# Tuning a nanobody against PTS glucose transporter subunit IIA

Our target was PTS glucose transporter subunit IIA from Bacillota.

Target sequence: MKKIKIYAPVDGVVRKLSYGKDAIFSKKILGDGCVIIPTDDKIYAPVTGKIGAMVDTGHAVGFISEDGVEVLVHIGMDTVNYEKDYFYLEKKVGDYVQAGDVIGHFDLKTLIYDERNVKTPVVIPTKKDKIKINLLKEGPIDLETEIMEIVF

Starting nanobody, numbered sequentially along the chain: QVQLQESGGGLVQAGGSLRLSCAKSGRNASSYDSGWFRQAPGKEREFVAAIFVKLGITNYADSVKGRFTILRDKGMNTAYLQMNSLEPEDTAVYYCAAFDFTFYNTNVEFFWGQGTQVTVSS

Folding the sequences together gives this model.
Amino acid sequence: MKKIKIYAPVDGVVRKLSYGKDAIFSKKILGDGCVIIPTDDKIYAPVTGKIGAMVDTGHAVGFISEDGVEVLVHIGMDTVNYEKDYFYLEKKVGDYVQAGDVIGHFDLKTLIYDERNVKTPVVIPTKKDKIKINLLKEGPIDLETEIMEIVF
Amino acid sequence: QVQLQESGGGLVQAGGSLRLSCAKSGRNASSYDSGWFRQAPGKEREFVAAIFVKLGITNYADSVKGRFTILRDKGMNTAYLQMNSLEPEDTAVYYCAAFDFTFYNTNVEFFWGQGTQVTVSS
Repeated sequence: MKKIKIYAPVDGVVRKLSYGKDAIFSKKILGDGCVIIPTDDKIYAPVTGKIGAMVDTGHAVGFISEDGVEVLVHIGMDTVNYEKDYFYLEKKVGDYVQAGDVIGHFDLKTLIYDERNVKTPVVIPTKKDKIKINLLKEGPIDLETEIMEIVF
Repeated sequence: QVQLQESGGGLVQAGGSLRLSCAKSGRNASSYDSGWFRQAPGKEREFVAAIFVKLGITNYADSVKGRFTILRDKGMNTAYLQMNSLEPEDTAVYYCAAFDFTFYNTNVEFFWGQGTQVTVSS
């Protein structure tokens, strides 16, 4: 039995995924996981591996662990209406990262001032293989916190 | 708007197989993501499987992993749900869904078919 730890990609308060209440993430359509309400403006790598995907605005980043686990970090909800730049990434697709590495930051204060939803799903898109995702904690977390574990 | 037509439901014995089809029509039908949901009597509609066109991934509910497979044809206007090793607990109305997920819009509109009944007898 193999276990992989997922670290918090943002400081904040972690909740079960259903807390997000959106149409896609909260219903696990894109995989099981959790949702974080951010309290600070830095973005960290949740696993050691590489950045596999990134949207142009920087609010969603996909990571691939050394063991092939995919982790999607999606900061905010309904970002199509964003008319300002809020996200500033220092890494690009293909870059190697270690868990806890700073990969960028976002303007949390301005997002809150603009009344944007900052809930941050962190999901593991599943494959046919049976894996178990355990949420290790709810409540306050930071970059050193293991928030989920993946059991093969 | 995209329109959906399901077929392939029916009565099957436990351990058996069925293949559901969902034909999509309308403007840009091939670019929509496809999903399957189901609703048993007295229960809420629940997620079964999805295929995300732009992401190139599939995902399944835990209860069906290893038994169900979602597929698209090469024309990309028809999605299938291959259901193997059926159990009585799989009995439900199965709904095809279409949606346009982007990382920019997580409150996407879902377009639904009329549903097709699947009944698994013991």

Every verdict on binding, like every structure, came from prediction rather than measurement.

## 1. F101V and T102D

We began in the binder's CDR3 with F101V and T102D, a pair computed to be strongly unfavorable. Phe101 had rested against the target's hydrophobic Ile24, Phe25 and Leu30, while Thr102 had no steady partner. The variant could not be placed reliably, and either the lost ring or the added charge might have been responsible.

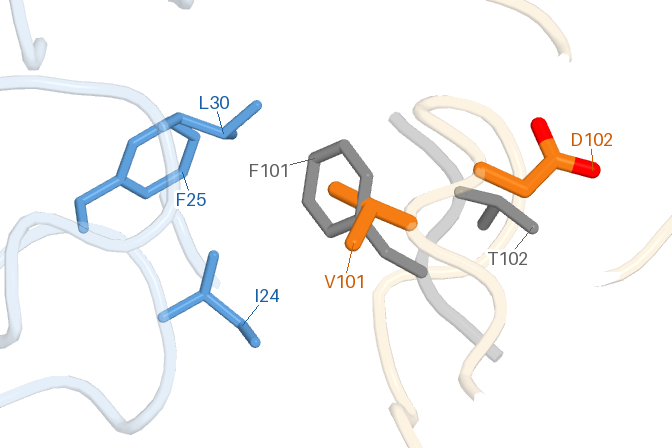
F101V and T102D near target Ile24, Phe25 and Leu30, with old side chains gray, new ones orange and target residues blue. Throughout, dashed lines are the polar contacts of just the one model drawn; the text follows the consensus of the predictions, so the two can differ.

## 2. L55M, F101V and T102D

Next, L55M in CDR2 joined F101V and T102D, giving a much poorer predicted binder than the start. Binder Leu55 had touched target Leu30. Methionine kept that position hydrophobic but did not rescue the pair, and no trustworthy pose emerged.

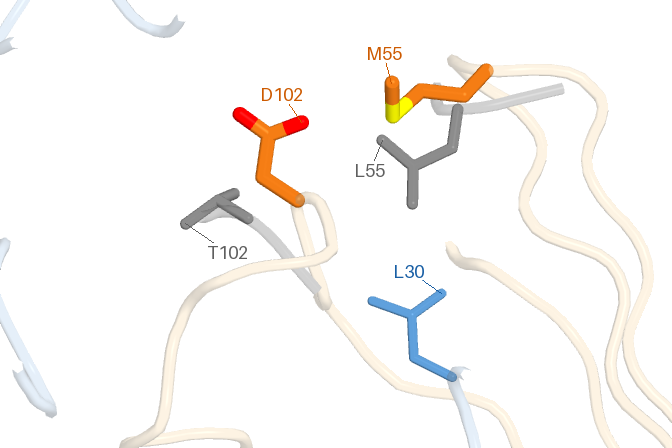
L55M and T102D, overlaid on the baseline pose, with target Leu30.

## 3. F101Y and F103L

With F101Y and F103L in CDR3, the modelled interface deteriorated sharply. Tyr101 kept target Ile24 and Leu30 but lost Phe25. Leu103 retained its backbone hydrogen bonds and still covered target Val55, Ala60 and Leu72, but no longer lay against His74. Thinner packing may explain the cost of these conservative-looking mutations.

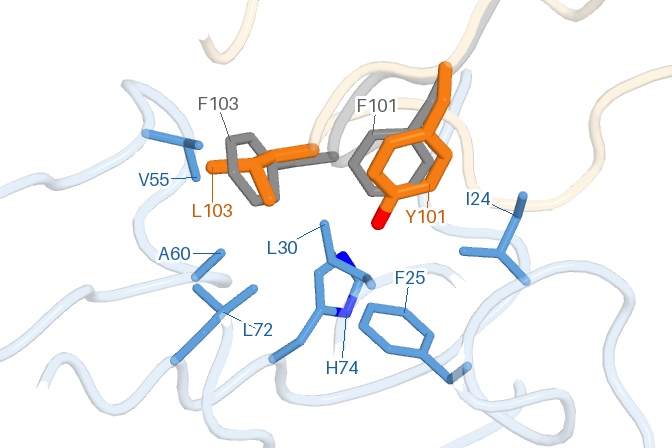
F101Y and F103L among target Ile24, Phe25, Val55, Leu72 and His74.

## 4. N107F

The lone CDR3 mutation N107F was predicted to be deleterious. Neither side chain engaged the target steadily, but binder Phe99 lost contact with target Ile24, suggesting an indirect effect on the loop's shape.

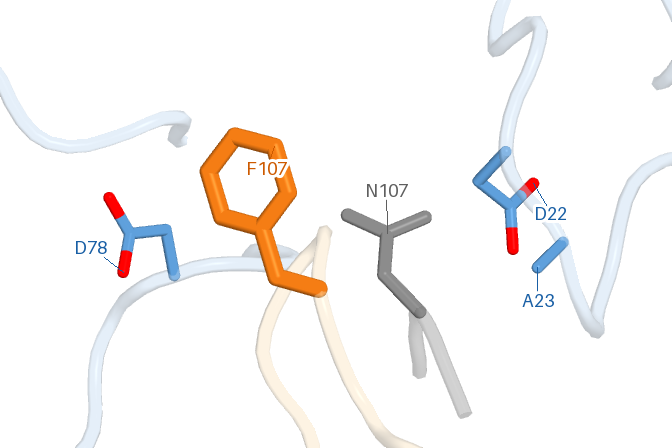
N107F with target Asp22, Ala23 and Asp78.

## 5. F52Q, F99H and N107I

Combining F52Q in CDR2 with F99H and N107I in CDR3 was computed to be highly unfavorable. Phe52 had covered target Ile29 and Leu30, and Phe99 had met Ile24. More polar replacements may have suited this greasy surface less well, though there was no dependable pose to inspect.

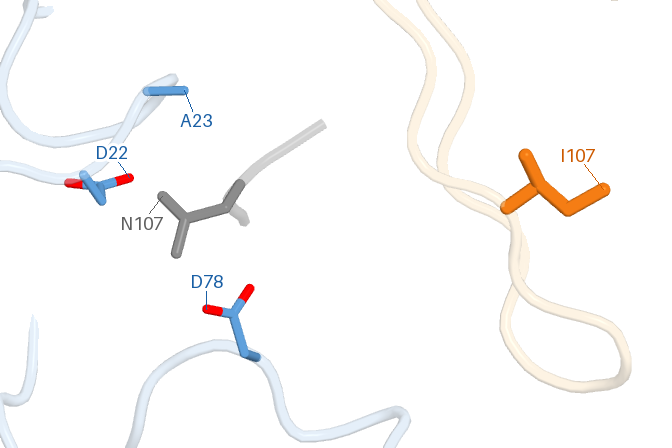
N107I, superimposed on the baseline pose, with target Asp22, Ala23 and Asp78.

## 6. L55M, F99W and F101V

With L55M, F99W and F101V, the modelled interface improved, and this variant became the baseline. Where binder Leu55 had touched Leu30, Met55 lay across target Ala53, Val55, Ala60, Val61 and Leu72, a hydrophobic patch suited to a flexible, nonpolar chain. The larger Trp99 kept target Ile24 and added Ile29, while Val101 gave up phenylalanine's contacts and merely grazed target His74.

Notice that variant 2 also carried L55M and F101V, so their effect seemed to depend on their company. Met55 now occupied much of binder Phe103's original site, suggesting a rearrangement for which no single mutation could take credit.

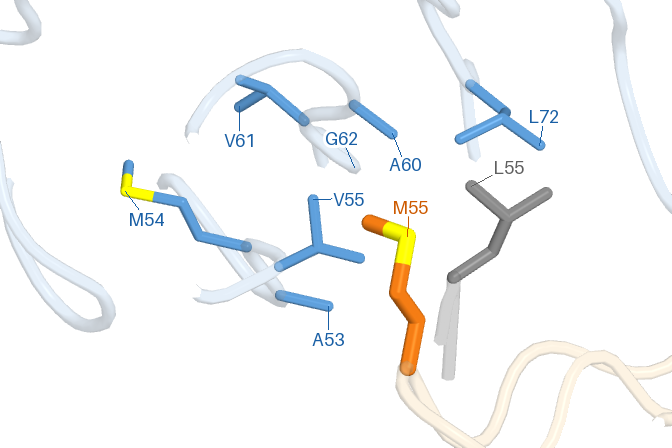
L55M against target Ala53, Val55, Ala60, Val61 and Leu72, with the old binder laid onto the new pose.

## 7. Y104L and T106I

Two CDR3 mutations, Y104L and T106I, made a far poorer predicted binder than this new baseline. Tyr104 had only brushed target Phe25, Met77 and Asp78, and Thr106 had skimmed Asp22 and Ala23. Such light contacts did not explain why the variant lacked a reliable pose.

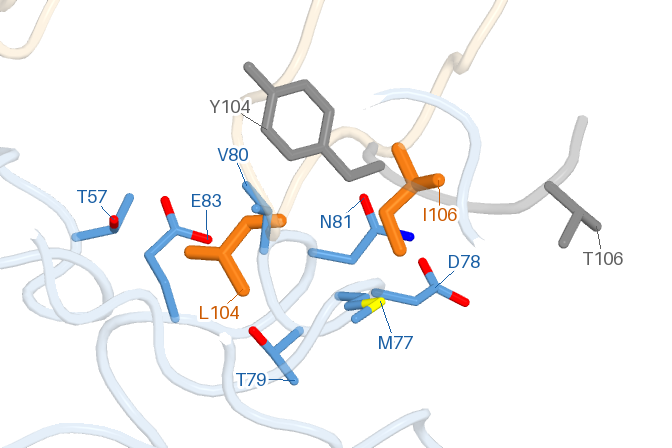
Y104L and T106I, overlaid on the baseline pose, near target Met77, Asp78 and Val80.

## 8. A50R, N59G and Y104I

A50R and N59G in CDR2, together with Y104I, were predicted to be severely deleterious. Binder Asn59 had hydrogen-bonded to the backbone of target Lys28, Ile29 and Thr126, and Ala50 had sat at the edge of Ile29 and Leu30. Glycine removed the bonding amide, and arginine brought bulk and charge to a nonpolar spot. Without a credible pose, any of the three mutations remained suspect.

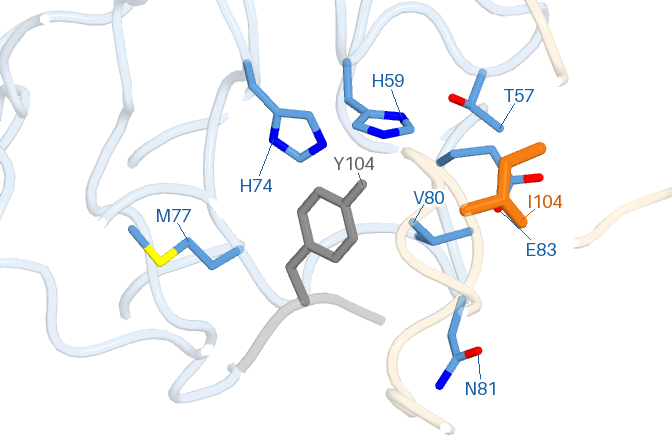
Y104I, placed on the baseline pose, near target His59, His74, Met77 and Val80.

## 9. F52K and V108K

Two lysines, F52K in CDR2 and V108K in CDR3, were computed to be favorable and were carried forward. Lys52 kept target Leu30 but lost Leu72, and Lys108 only grazed target Ala23, where valine had contacted Ala23 and Ile24. Elsewhere, binder Ile57 gained target Glu70.

Lysine's long hydrocarbon stem could plausibly stand in for part of a ring, but the contacts did not clearly explain the gain.

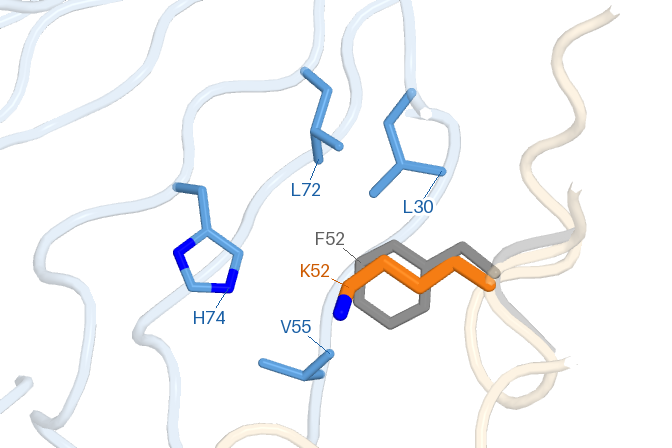
F52K with target Leu30, Val55, Leu72 and His74.

## 10. Y104N and T106D

The modelled interface deteriorated with Y104N and T106D. In the current baseline, binder Tyr104 nestled against target Ile24, Phe25, His74 and Met77. Asparagine traded these for contact with Asp22 and a hydrogen bond to Asp78, while binder Asp106 lost threonine's contact with target Lys21. The new bond probably did not repay the lost packing.

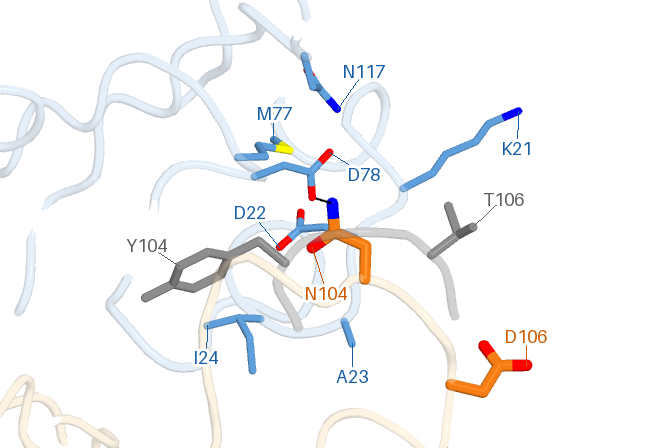
Y104N and T106D near target Lys21, Asp22, Met77 and Asp78.

## 11. F110L

F110L, late in CDR3, gave a better predicted binder and entered the baseline. Both side chains leaned on target Ile24. Leucine may have fitted more comfortably, but the unchanged contacts offered no explanation.

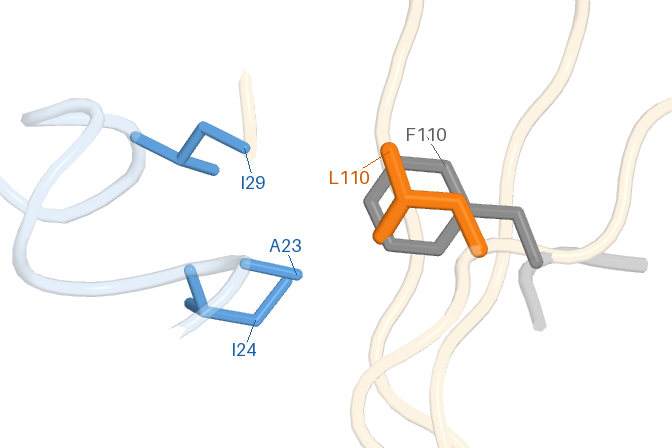
F110L beside target Ala23, Ile24 and Ile29.

## 12. I57V and N105Q

I57V in CDR2 and N105Q in CDR3 were computed to be very unfavorable. Ile57 had spanned target Ala53, Glu70 and Pro125, whereas valine reached only Pro125. Gln105 kept target Asp78 but lost asparagine's hydrogen bonds with Asn117 and the Met77 backbone, and binder Leu110 slipped off target Ile24. Each side chain changed by just one carbon, so length apparently mattered at one or both sites.

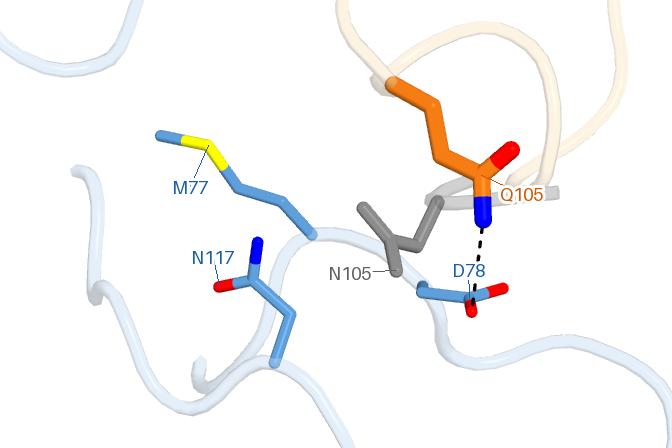
N105Q with target Met77, Asp78 and Asn117.

## 13. A50Y

On its own, A50Y was predicted to be strongly deleterious. The binder's small Ala50 had been tucked against target Ile29, and tyrosine left no convincing pose. Crowding was a likely cause, consistent with the arginine in variant 8.

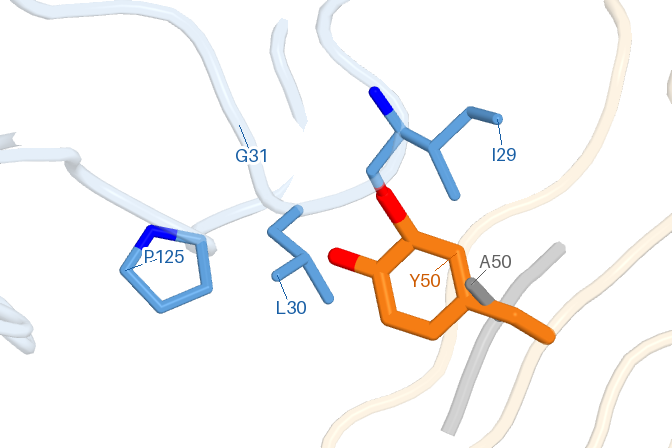
A50Y near target Ile29, Leu30, Gly31 and Pro125.

## 14. N59T and T106S

N59T with T106S produced a much poorer predicted binder. Thr106 had no steady contact by now, so suspicion fell on binder Asn59 and its hydrogen bonds to the target backbone. Threonine, like glycine earlier, lacked the amide that made them. This remained an inference, since neither mutation was isolated and the pose was uncertain.

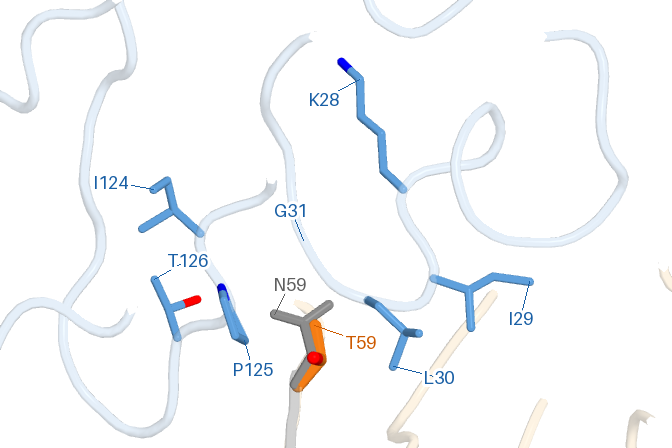
N59T, overlaid on the baseline pose, with target Lys28, Ile29 and Thr126.

## 15. T102D

T102D returned alone and was predicted to be about neutral, leaving the baseline unchanged. Threonine had only skimmed target Val80 and Tyr82. Aspartate hydrogen-bonded to target His59 and His74, natural partners for a carboxylate, and paired its backbone with Thr79 and Val80.

Binder Val101 also gained target Ile24, Phe25 and a backbone bond to Asp78, but binder Tyr104 left Phe25, His74 and Met77. Gains and losses appeared to cancel.

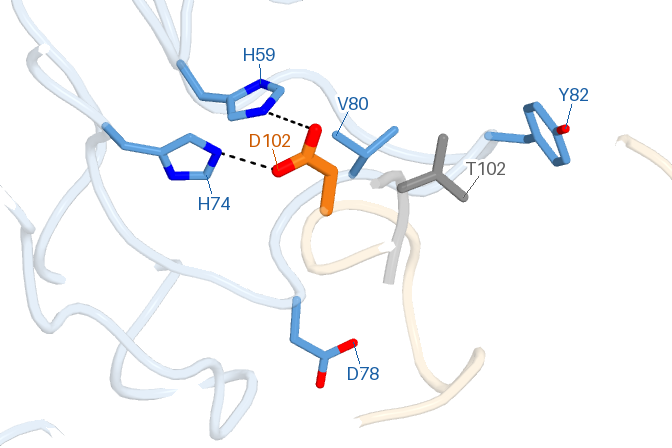
T102D among target His59, His74, Asp78, Val80 and Tyr82.

## 16. S31R and T102D

When S31R in CDR1 accompanied T102D, the modelled interface improved, and both were kept. Asp102 brought the same exchange of contacts as before. Arg31 added a hydrogen bond to target Tyr82, where the short serine had found no steady partner. Because only S31R separated this variant from the previous one, arginine seemed to tip the balance, at least alongside Asp102.

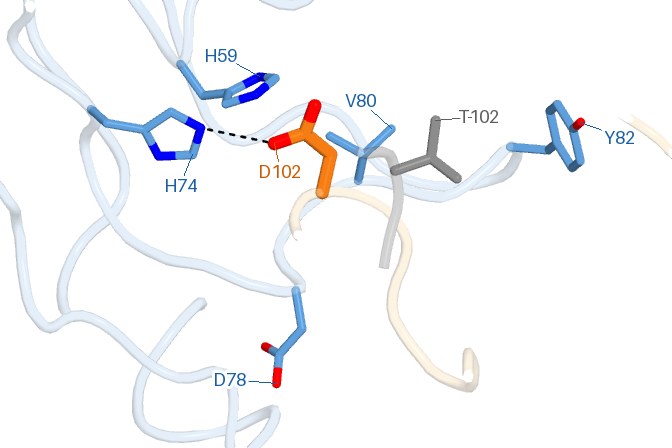
T102D with target His59, His74, Val80 and Tyr82.

## 17. N28M and I57P

N28M in CDR1 and I57P in CDR2 were computed to be highly unfavorable. Binder Asn28 had scarcely reached target Tyr82, whereas Ile57 had bridged Ala53, Glu70 and Pro125. Proline may have shortened that reach and distorted the backbone, but no reliable pose emerged, and N28M could have contributed.

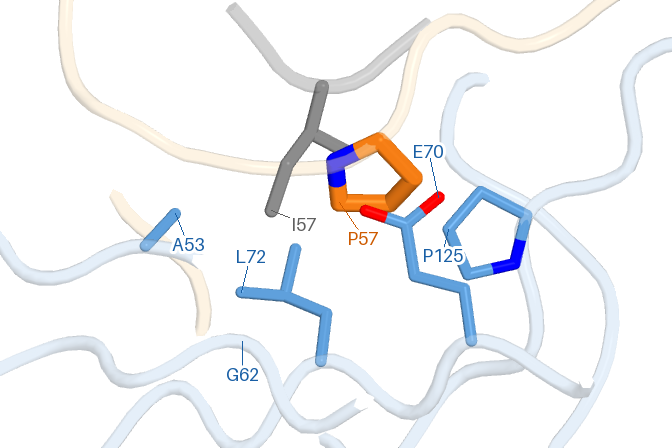
I57P, superimposed on the baseline pose, near target Ala53, Glu70 and Pro125.

## What this target wanted from a binder

Variant 16 finished best, a far better predicted binder than the start, with a confidently modelled interface. It carried S31R, F52K, L55M, F99W, F101V, T102D, V108K and F110L.

Final sequence: QVQLQESGGGLVQAGGSLRLSCAKSGRNASRYDSGWFRQAPGKEREFVAAIKVKMGITNYADSVKGRFTILRDKGMNTAYLQMNSLEPEDTAVYYCAAWDVDFYNTNKELFWGQGTQVTVSS

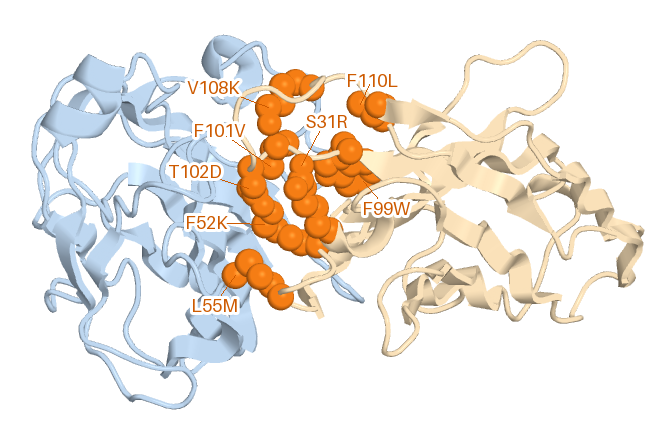
The final complex, with the target pale blue, the binder pale orange and side chains that differ from the start as orange spheres.

So what should we take away? The predictions favored nonpolar cover for two patches. Around target Ile24, Phe25 and Ile29, this came from binder Trp99, Val101, Leu110, a small Ala50, and the framework's Phe37 and Phe47. Around target Ala53, Leu72 and Pro125, it came from a flexible Met55 and a branched Ile57.

They also favored well-placed polar groups: binder Asn59's amide against the target backbone, Lys52 bonding to target His74, and Asp102 meeting target His59 and His74, accompanied by Arg31 reaching target Tyr82.

The predictions argued against bulk at binder position 50 and phenylalanine at 107. Less directly, since those mutations came in groups, they discouraged shortening Ile57, replacing Asn59, or removing the aromatic rings at 103 and 104.